# Tuning a minibinder against a phage transglycosylase SLT domain

The target was transglycosylase SLT domain 1 from an uncultured Caudovirales phage: MPAHTEAATRGDCPQHHAILKRYGLPPKIFGPIAYRESRCSFTSISAIRKSTGRPDVGLLQIQGSWKTVTHRVCRLKPNENHIVALTRPDCQLRVAAYLYADGKGLGHWRATSGTHG

The starting design was a 94-residue minibinder: DDEDDEDDANFRIIVRLFGDVFSRDQMKALKREARRVIRREGVAGIDEDDFILVFLSAAAQLKRYRRRGKPFSKKEVSRLIRKAARALLRAKRR

Folding the sequences together gives this model.
């Protein structure tokens, strides 16, 4: 039985570095963010936040308030729920890449990006 | 109603998300309880997307309790569902 959480003990989710790089998310930056946000899990779902009325979802804890962006970027069918879709790696990382490129960059992850420098 | 469980792509994904903690039958029972509680709360602001959010939030909280071996009653399940529903409805009143 393989060790399943080695990335979680390193603090930078190395098992996800290749997929992060593929989506234009530098692993040296986003690996540690992913560890702090979700302990390297694409399926992490927070409680519904009072500020947004939505959970944060996935490896990078994408805010569930990004409904329209998520539908467009992930090409969701009308009956697909965007919170559920954000648990998929392809959708999670497409939305994260969109947000990273939107002029705020790491501002979407300010609390978890500043501790790494 | 029951055909929704079988053919609901969202539900199938949700069951898979919690499969390490809850069986499919347990997830179906949680879904039925969530719908029952939401109906009793006078549901006018809760559409199907909103229901999915409430259901997911309750399941995620119950998963956290499972790891500690803590027992919980149907009243605790209902409380978590109501808490999630109230948080969502409060945000929609903006």
């Amino acid at each position: 039985m393989p060790a399943h959480t080695e990335a979680a003990t390193r603090g930078d989710c190395p098992q996800h570095h290749a997929i992060l790089k593929r989506y234009g998310l530098p692993p040296k930056i986003f690996g540690p963010i992913a560890y702090r946000e979700s302990r390297c899990s694409f399926t992490s779902i927070s409680a519904i936040r009072k500020s947004t009325g939505r959970p944060d979802v996935g490896l990078l804890q994408i805010q569930g308030s990004w409904k329209t962006v998520t539908h467009r970027v992930c090409r969701l069918k009308p009956n697909e729920n965007h919170i559920v879709a954000l648990t998929r790696p392809d959708c999670q990382l497409r939305v994260a890449a969109y947000l990273y490129a939107d002029g705020k960059g790491l501002g979407h992850w300010r609390a978890t990006s500043g501790t790494h420098g | 109603d029951d055909e929704d469980d079988e053919d609901d792509a969202n539900f199938r994904i949700i069951v898979r998300l919690f499969g390490d903690v809850f069986s499919r039958d347990q997830m179906k029972a949680l879904k039925r309880e969530a719908r029952r509680v939401i109906r009793r709360e006078g549901v006018a602001g809760i559409d199907e997307d909103d229901f999915i959010l409430v259901f997911l939030s309750a399941a995620a909280q119950l998963k956290r309790y499972r790891r500690r071996g803590k027992p919980f009653s149907k009243k605790e399940v209902s409380r978590l569902i109501r808490k999630a529903a109230r948080a969502l409805l409060r945000a929609k009143r903006r």

The site combined a target loop running from Thr43 to Pro55, a second loop at Asn79 to Asn81, and the helical residues Lys67, Ile83, Val84 and Thr87. The binder faced it with helices 2, 4 and 5. All structures and binding outcomes here came from computation, and none was measured.

Each candidate was built on the best design so far and compared with it. Residues belong to the binder unless identified as the target's.

## Candidate 1

Three mutations came together: leucine 17 to glutamine, leucine 56 to aspartate and arginine 90 to tyrosine. Leu17 had rested against target Thr43 and Thr87, Leu56 against target Ile83, and Arg90 had only grazed target Lys50.

Computed binding fell sharply, and no reliable complex emerged. Making two nonpolar contacts polar was a plausible cause, though no single mutation could be blamed.

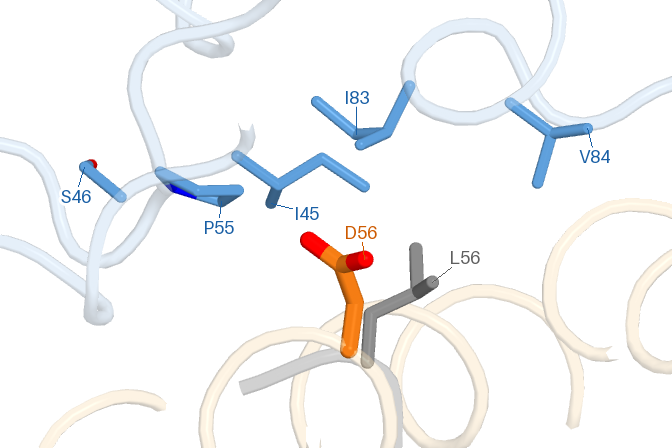
Leucine 56 to aspartate, overlaid on the earlier pose near target Ile83 and Val84, with the old side chain gray, the new one orange and target residues blue. Each close-up shows one of several predicted models, with close polar atoms joined by dashes; the text follows the consensus of the predictions, so the two can differ.

## Candidate 2

Leucine 17, beside target Thr43 and Thr87, was changed to lysine alone. This was expected to hurt badly, and the binder could not be placed with confidence. The threonines probably offered nonpolar surface but little to compensate a charge.

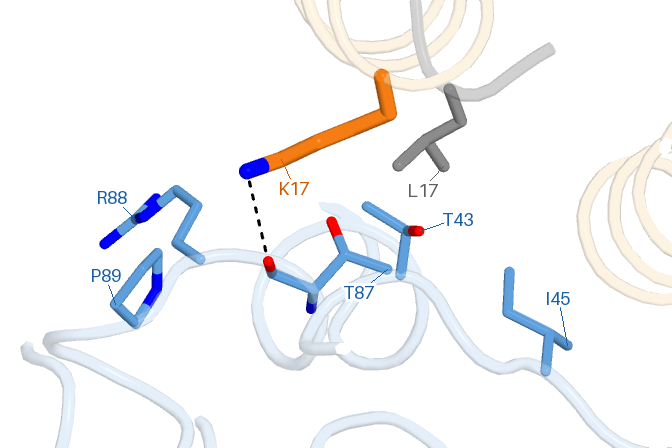
Leucine 17 to lysine, near target Thr43 and Thr87.

## Candidate 3

Next came leucine 17 to phenylalanine, against the same threonines. Computed binding hardly moved, so leucine stayed. The ring kept both contacts and reached target Ile45, while Leu88 lost touch with target Ile48. The position apparently tolerated extra bulk if it was nonpolar.

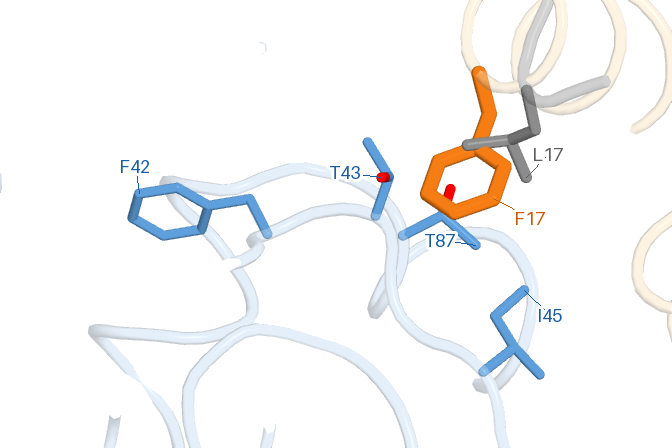
Leucine 17 to phenylalanine, near target Thr43, Ile45 and Thr87.

## Candidate 4

Leucine 56, the helix 4 residue lying on target Ile83, became glutamate. The mutation was computed to be highly unfavorable and left no dependable pose. Burying a carboxylate against hydrocarbon strips away its water without supplying a partner, which may also have affected the earlier aspartate.

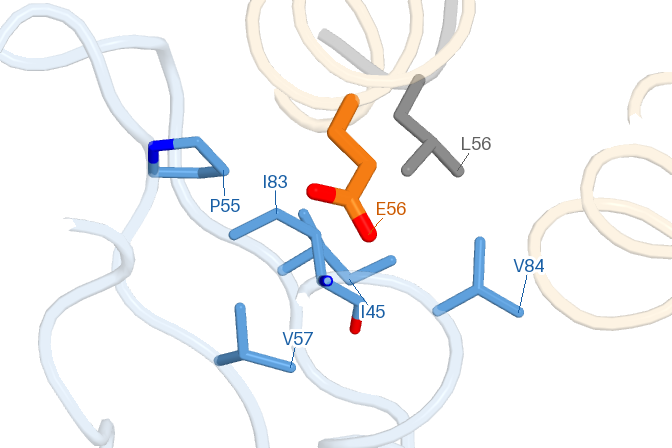
Leucine 56 to glutamate, overlaid on the earlier pose near target Ile45, Ile83 and Val84.

## Candidate 5

The same contact with target Ile83 was varied by changing leucine 56 to methionine. Computed binding went up, making this the best design so far.

Met56 touched both Ile83 and Val84 on the target. Further along the helix, Ala60 met target Ile45, while Ser57 and Gln61 hydrogen-bonded to the target backbone at Ser46 and Ile45, respectively. A flexible nonpolar chain probably let the helix settle against the loop.

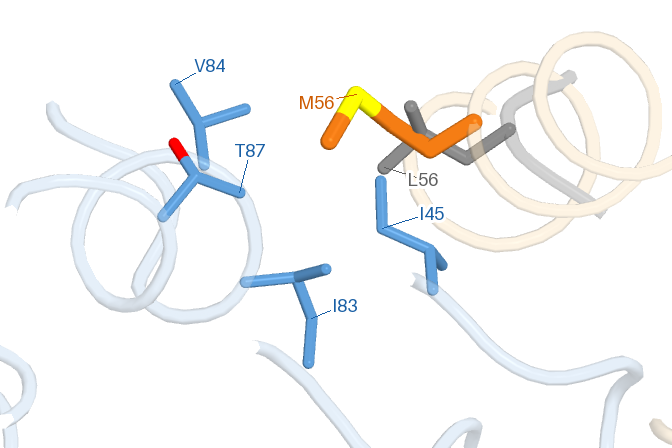
Leucine 56 to methionine, among target Ile45, Ile83 and Val84.

## Candidate 6

In helix 5, alanine 87, which touched target Ile48, became glutamine. The effect was computed to be about neutral, and alanine was retained. Gln87 added contact with target Lys50, but Gln61 lost its backbone hydrogen bond, perhaps an even trade.

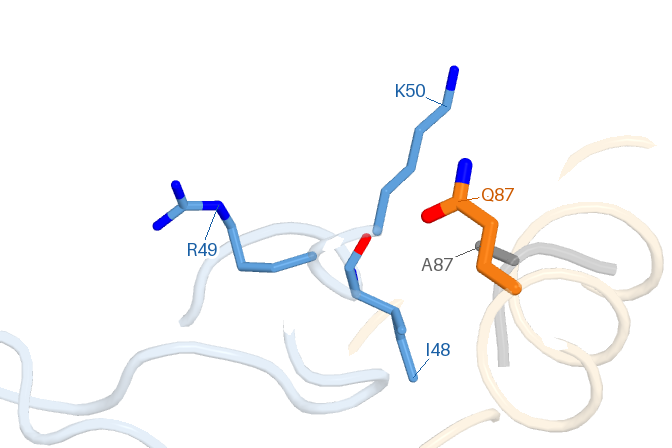
Alanine 87 to glutamine, near target Ile48 and Lys50.

## Candidate 7

Serine 57 was changed to alanine. The serine had lain against target Ile48 and hydrogen-bonded to the target backbone at Ser46 and Ile48.

Computed binding dropped steeply. Ala57 still touched the isoleucine but had no hydroxyl for those bonds, and Gln61 also lost its hold on the loop. The hydroxyl seemed to help keep this stretch aligned.

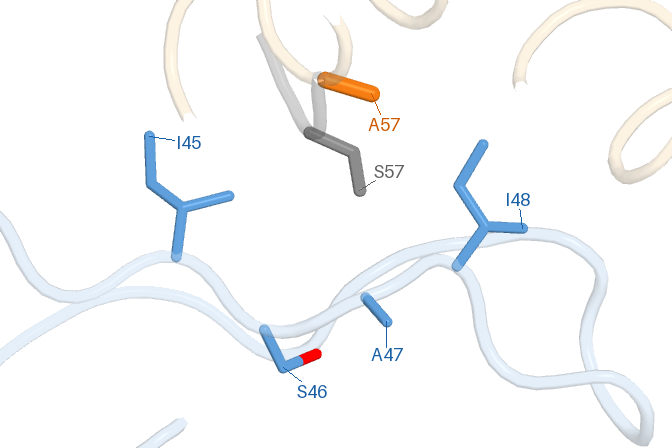
Serine 57 to alanine, beside target Ser46, Ala47 and Ile48.

## Candidate 8

This candidate combined isoleucine 13 to valine, glutamate 48 to aspartate and lysine 63 to arginine. Ile13 had touched target Val84, Glu48 had no lasting target contact, and Lys63 had just brushed target Thr43.

Together they were expected to help, and all three were carried forward. Val13 kept its contact and Asp48 stayed unengaged. Arg63 lay against target Thr43, hydrogen-bonding to its side chain and backbone, and Arg94 gained a bond to the backbone of target Lys50. Arginine's forked, donor-rich tip was a likely contributor, but this candidate alone could not assign credit.

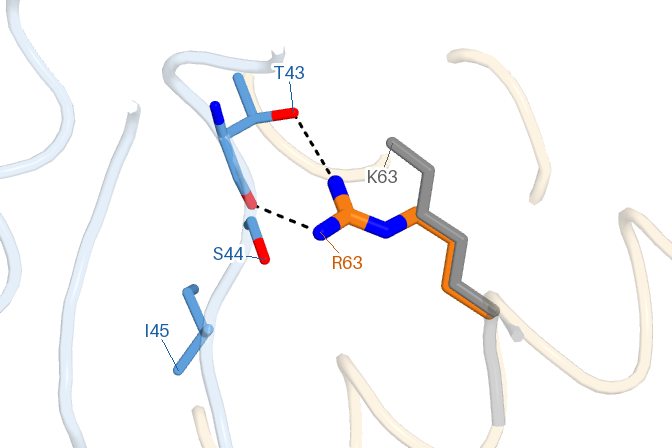
Lysine 63 to arginine, near target Thr43 and Ser44.

## Candidate 9

Alanine 60, nestled against target Ile45, became arginine. Computed binding went down. Arg60 bonded to the backbone of target Ile45 and touched target Ser46 and Ala47, but Ser57 and Arg63 lost their backbone bonds. The long side chain probably disturbed its neighbors' fit.

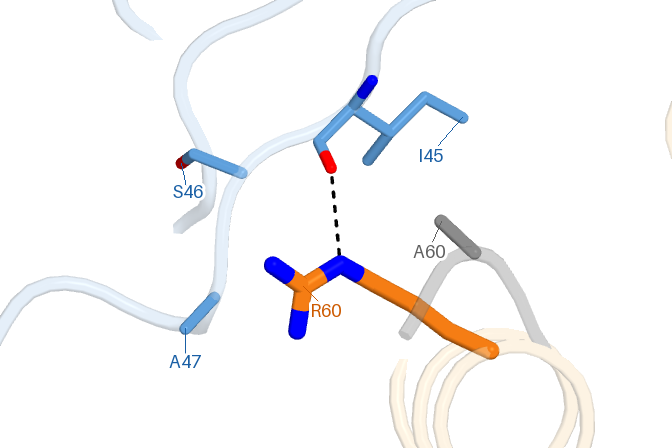
Alanine 60 to arginine, beside target Ile45, Ser46 and Ala47.

## Candidate 10

In helix 2, asparagine 10 was changed to aspartate. Its amide had hydrogen-bonded to the target backbone at Asn79 and Asn81.

The swap was computed to be strongly unfavorable. Asp10 kept the bond to target Asn81 and touched target Val84, but the bond to target Asn79 vanished, as did Asp49's bond to target Asn81. An amide both donates and accepts hydrogen bonds, whereas a carboxylate only accepts, which likely mattered here.

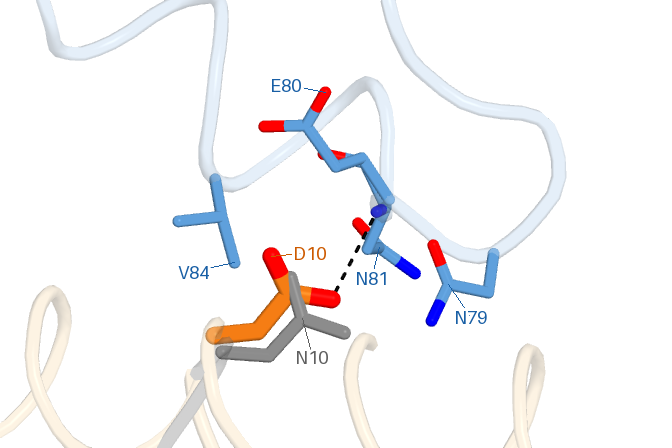
Asparagine 10 to aspartate, near target Asn79, Glu80 and Asn81.

## Candidate 11

Alanine 29, in helix 3 and without sustained target contact, became glycine. Computed binding was essentially unchanged, and alanine stayed. Glycine made no lasting contact either, consistent with a position outside the interface.

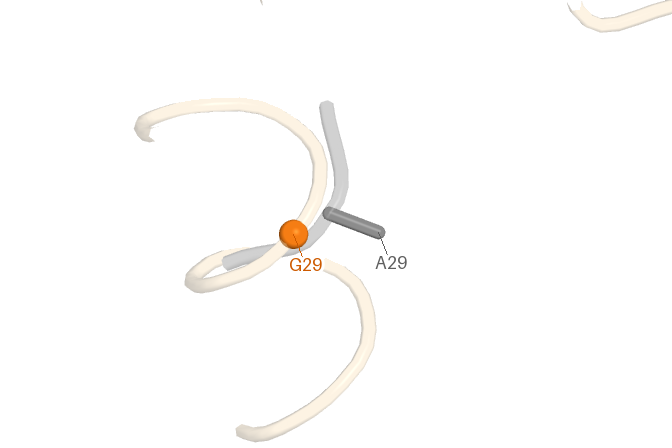
Alanine 29 to glycine, with no target residue near enough to show.

## Candidate 12

Methionine 56, resting on target Ile83 and Val84, became phenylalanine. This mutation was expected to hurt.

The ring additionally reached target Ile45 and Thr87, and helix 5 gained contacts. However, Asp49 and Ser57 each lost a hydrogen bond, and Leu53 left target Pro55. A rigid ring may have shifted helix 4, so touching more of the target did not mean fitting it better.

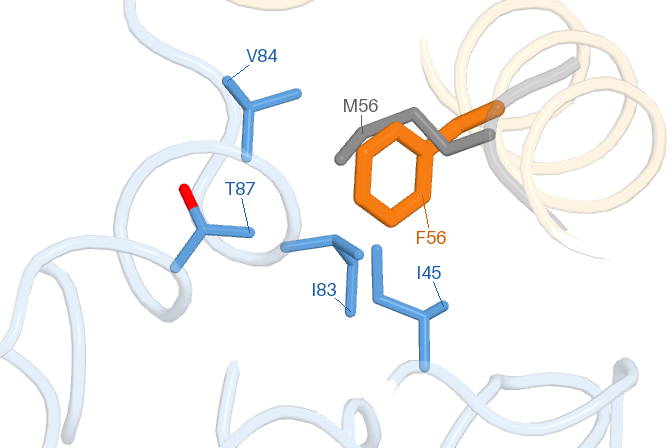
Methionine 56 to phenylalanine, among target Ile45, Ile83, Val84 and Thr87.

## Candidate 13

Arginine 63, hydrogen-bonded to target Thr43, was returned to lysine. Computed binding went down a long way. Lys63 held no stable contact, and Arg94 lost its bond to target Lys50.

This isolated one mutation from candidate 8. Since both residues are positive, arginine's hydrogen-bonding geometry probably mattered more than its charge.

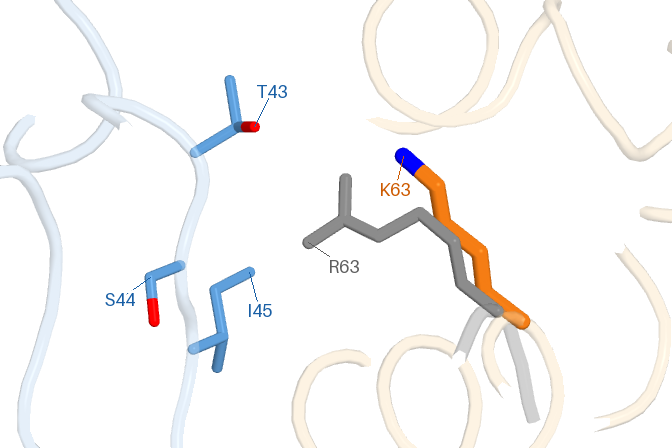
Arginine 63 to lysine, near target Thr43 and Ser44.

## Candidate 14

Asparagine 10, bonded to the backbone of target Asn79 and Asn81, became valine. A large loss in computed binding followed. Val10 only skimmed the target, and Asp49 again lost its bond to target Asn81. Like the aspartate, this suggested that the loop needed the amide's hydrogen-bonding pattern.

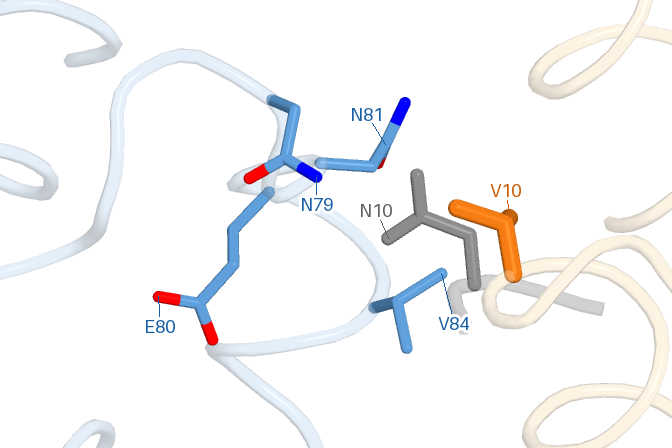
Asparagine 10 to valine, near target Asn79, Asn81 and Val84.

## Candidate 15

Serine 57, with its bonds to the backbone of target Ser46 and Ile48, became tryptophan. The change was expected to hurt severely. Trp57 touched target Ile48 without making those bonds, and Ala60, Ala87 and Arg94 lost contacts. With both smaller and larger replacements faring poorly, the compact hydroxyl looked important.

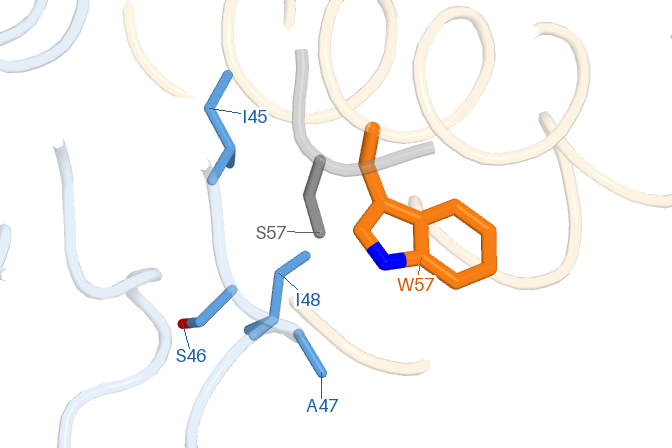
Serine 57 to tryptophan, beside target Ser46, Ala47 and Ile48.

## Candidate 16

Alanine 84 in helix 5, which scarcely reached target Ile48, became phenylalanine. The mutation was computed to be favorable and joined the best design so far.

Phe84 covered target Ala47 and Ile48. Ser57 gained contact with target Ala47 and gave up its bond to target Ile48, keeping the one to target Ser46. The ring probably buried nonpolar surface that alanine had left open.

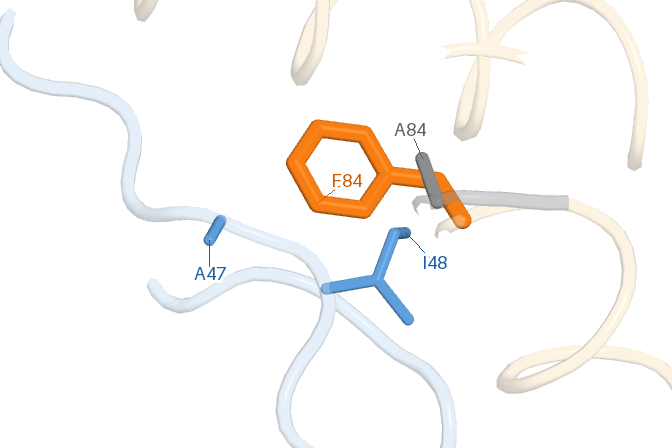
Alanine 84 to phenylalanine, against target Ala47 and Ile48.

## Candidate 17

The terminal arginine 94, hydrogen-bonded to the backbone of target Lys50 and Ser51, became glutamine. Computed binding stayed about level, and arginine was kept. Gln94 made no lasting contact, suggesting that these bonds from a presumably mobile chain end contributed little.

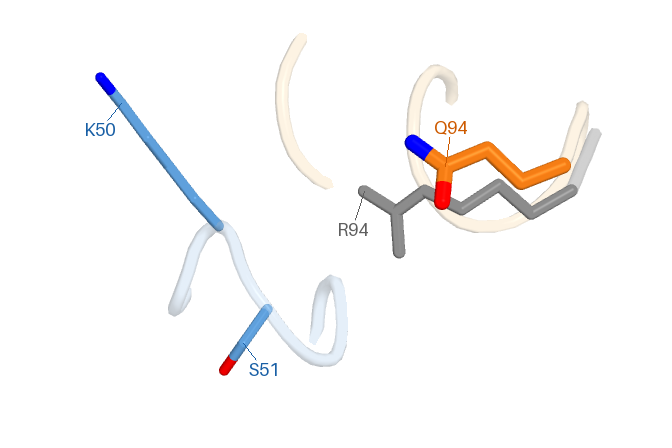
Arginine 94 to glutamine, near target Lys50 and Ser51.

## Candidate 18

Leucine 53, which lay against target Arg54, Pro55 and Ile83, became threonine. Computed binding rose, and the mutation was kept.

Thr53 still touched target Pro55 and Ile83 and added a hydrogen bond to target Asn81. Target Arg54 now formed a salt bridge with Asp50 and contacted Leu88. Threonine's methyl and hydroxyl seemed to suit this mixed surface, and its smaller size may have freed the arginine.

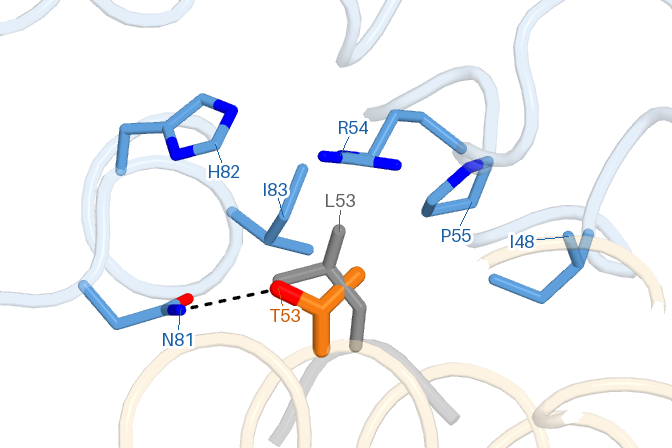
Leucine 53 to threonine, near target Arg54, Pro55, Asn81 and Ile83.

## The resulting design

Candidate 18 was the best overall: DDEDDEDDANFRVIVRLFGDVFSRDQMKALKREARRVIRREGVAGIDDDDFITVFMSAAAQLRRYRRRGKPFSKKEVSRLIRKFARALLRAKRR

It carried Val13, Asp48, Thr53, Met56, Arg63 and Phe84. Its computed binding was far better than the starting design's, and its interface was predicted with confidence.

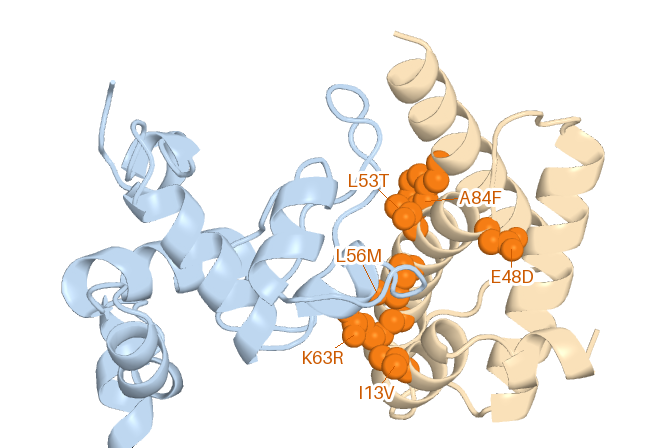
The final complex, with the target pale blue, the binder pale orange and side chains that differ from the start as orange spheres.

## What this target wanted from a binder

The predictions favored nonpolar cover for the target's hydrophobic patches: flexible methionine at binder position 56 against Ile45, Ile83 and Val84, leucine or phenylalanine at 17 against Thr43 and Thr87, and phenylalanine at 84 over Ala47 and Ile48.

They also favored specific hydrogen-bonding partners for the target's loops: asparagine at 10 for the backbone of Asn79 and Asn81, serine at 57 for the backbone of Ser46, arginine at 63 for Thr43, and threonine at 53 for Asn81. Asp49 and Asp50 formed salt bridges with target Lys67 and Arg54, though neither was varied.

The predictions argued against lysine at 17, acidic residues or a rigid ring at 56, and a long side chain at 60. Even conservative swaps at 10, 57 and 63 were computed to be costly, and extra contacts tended not to pay when they displaced hydrogen bonds along helix 4's length.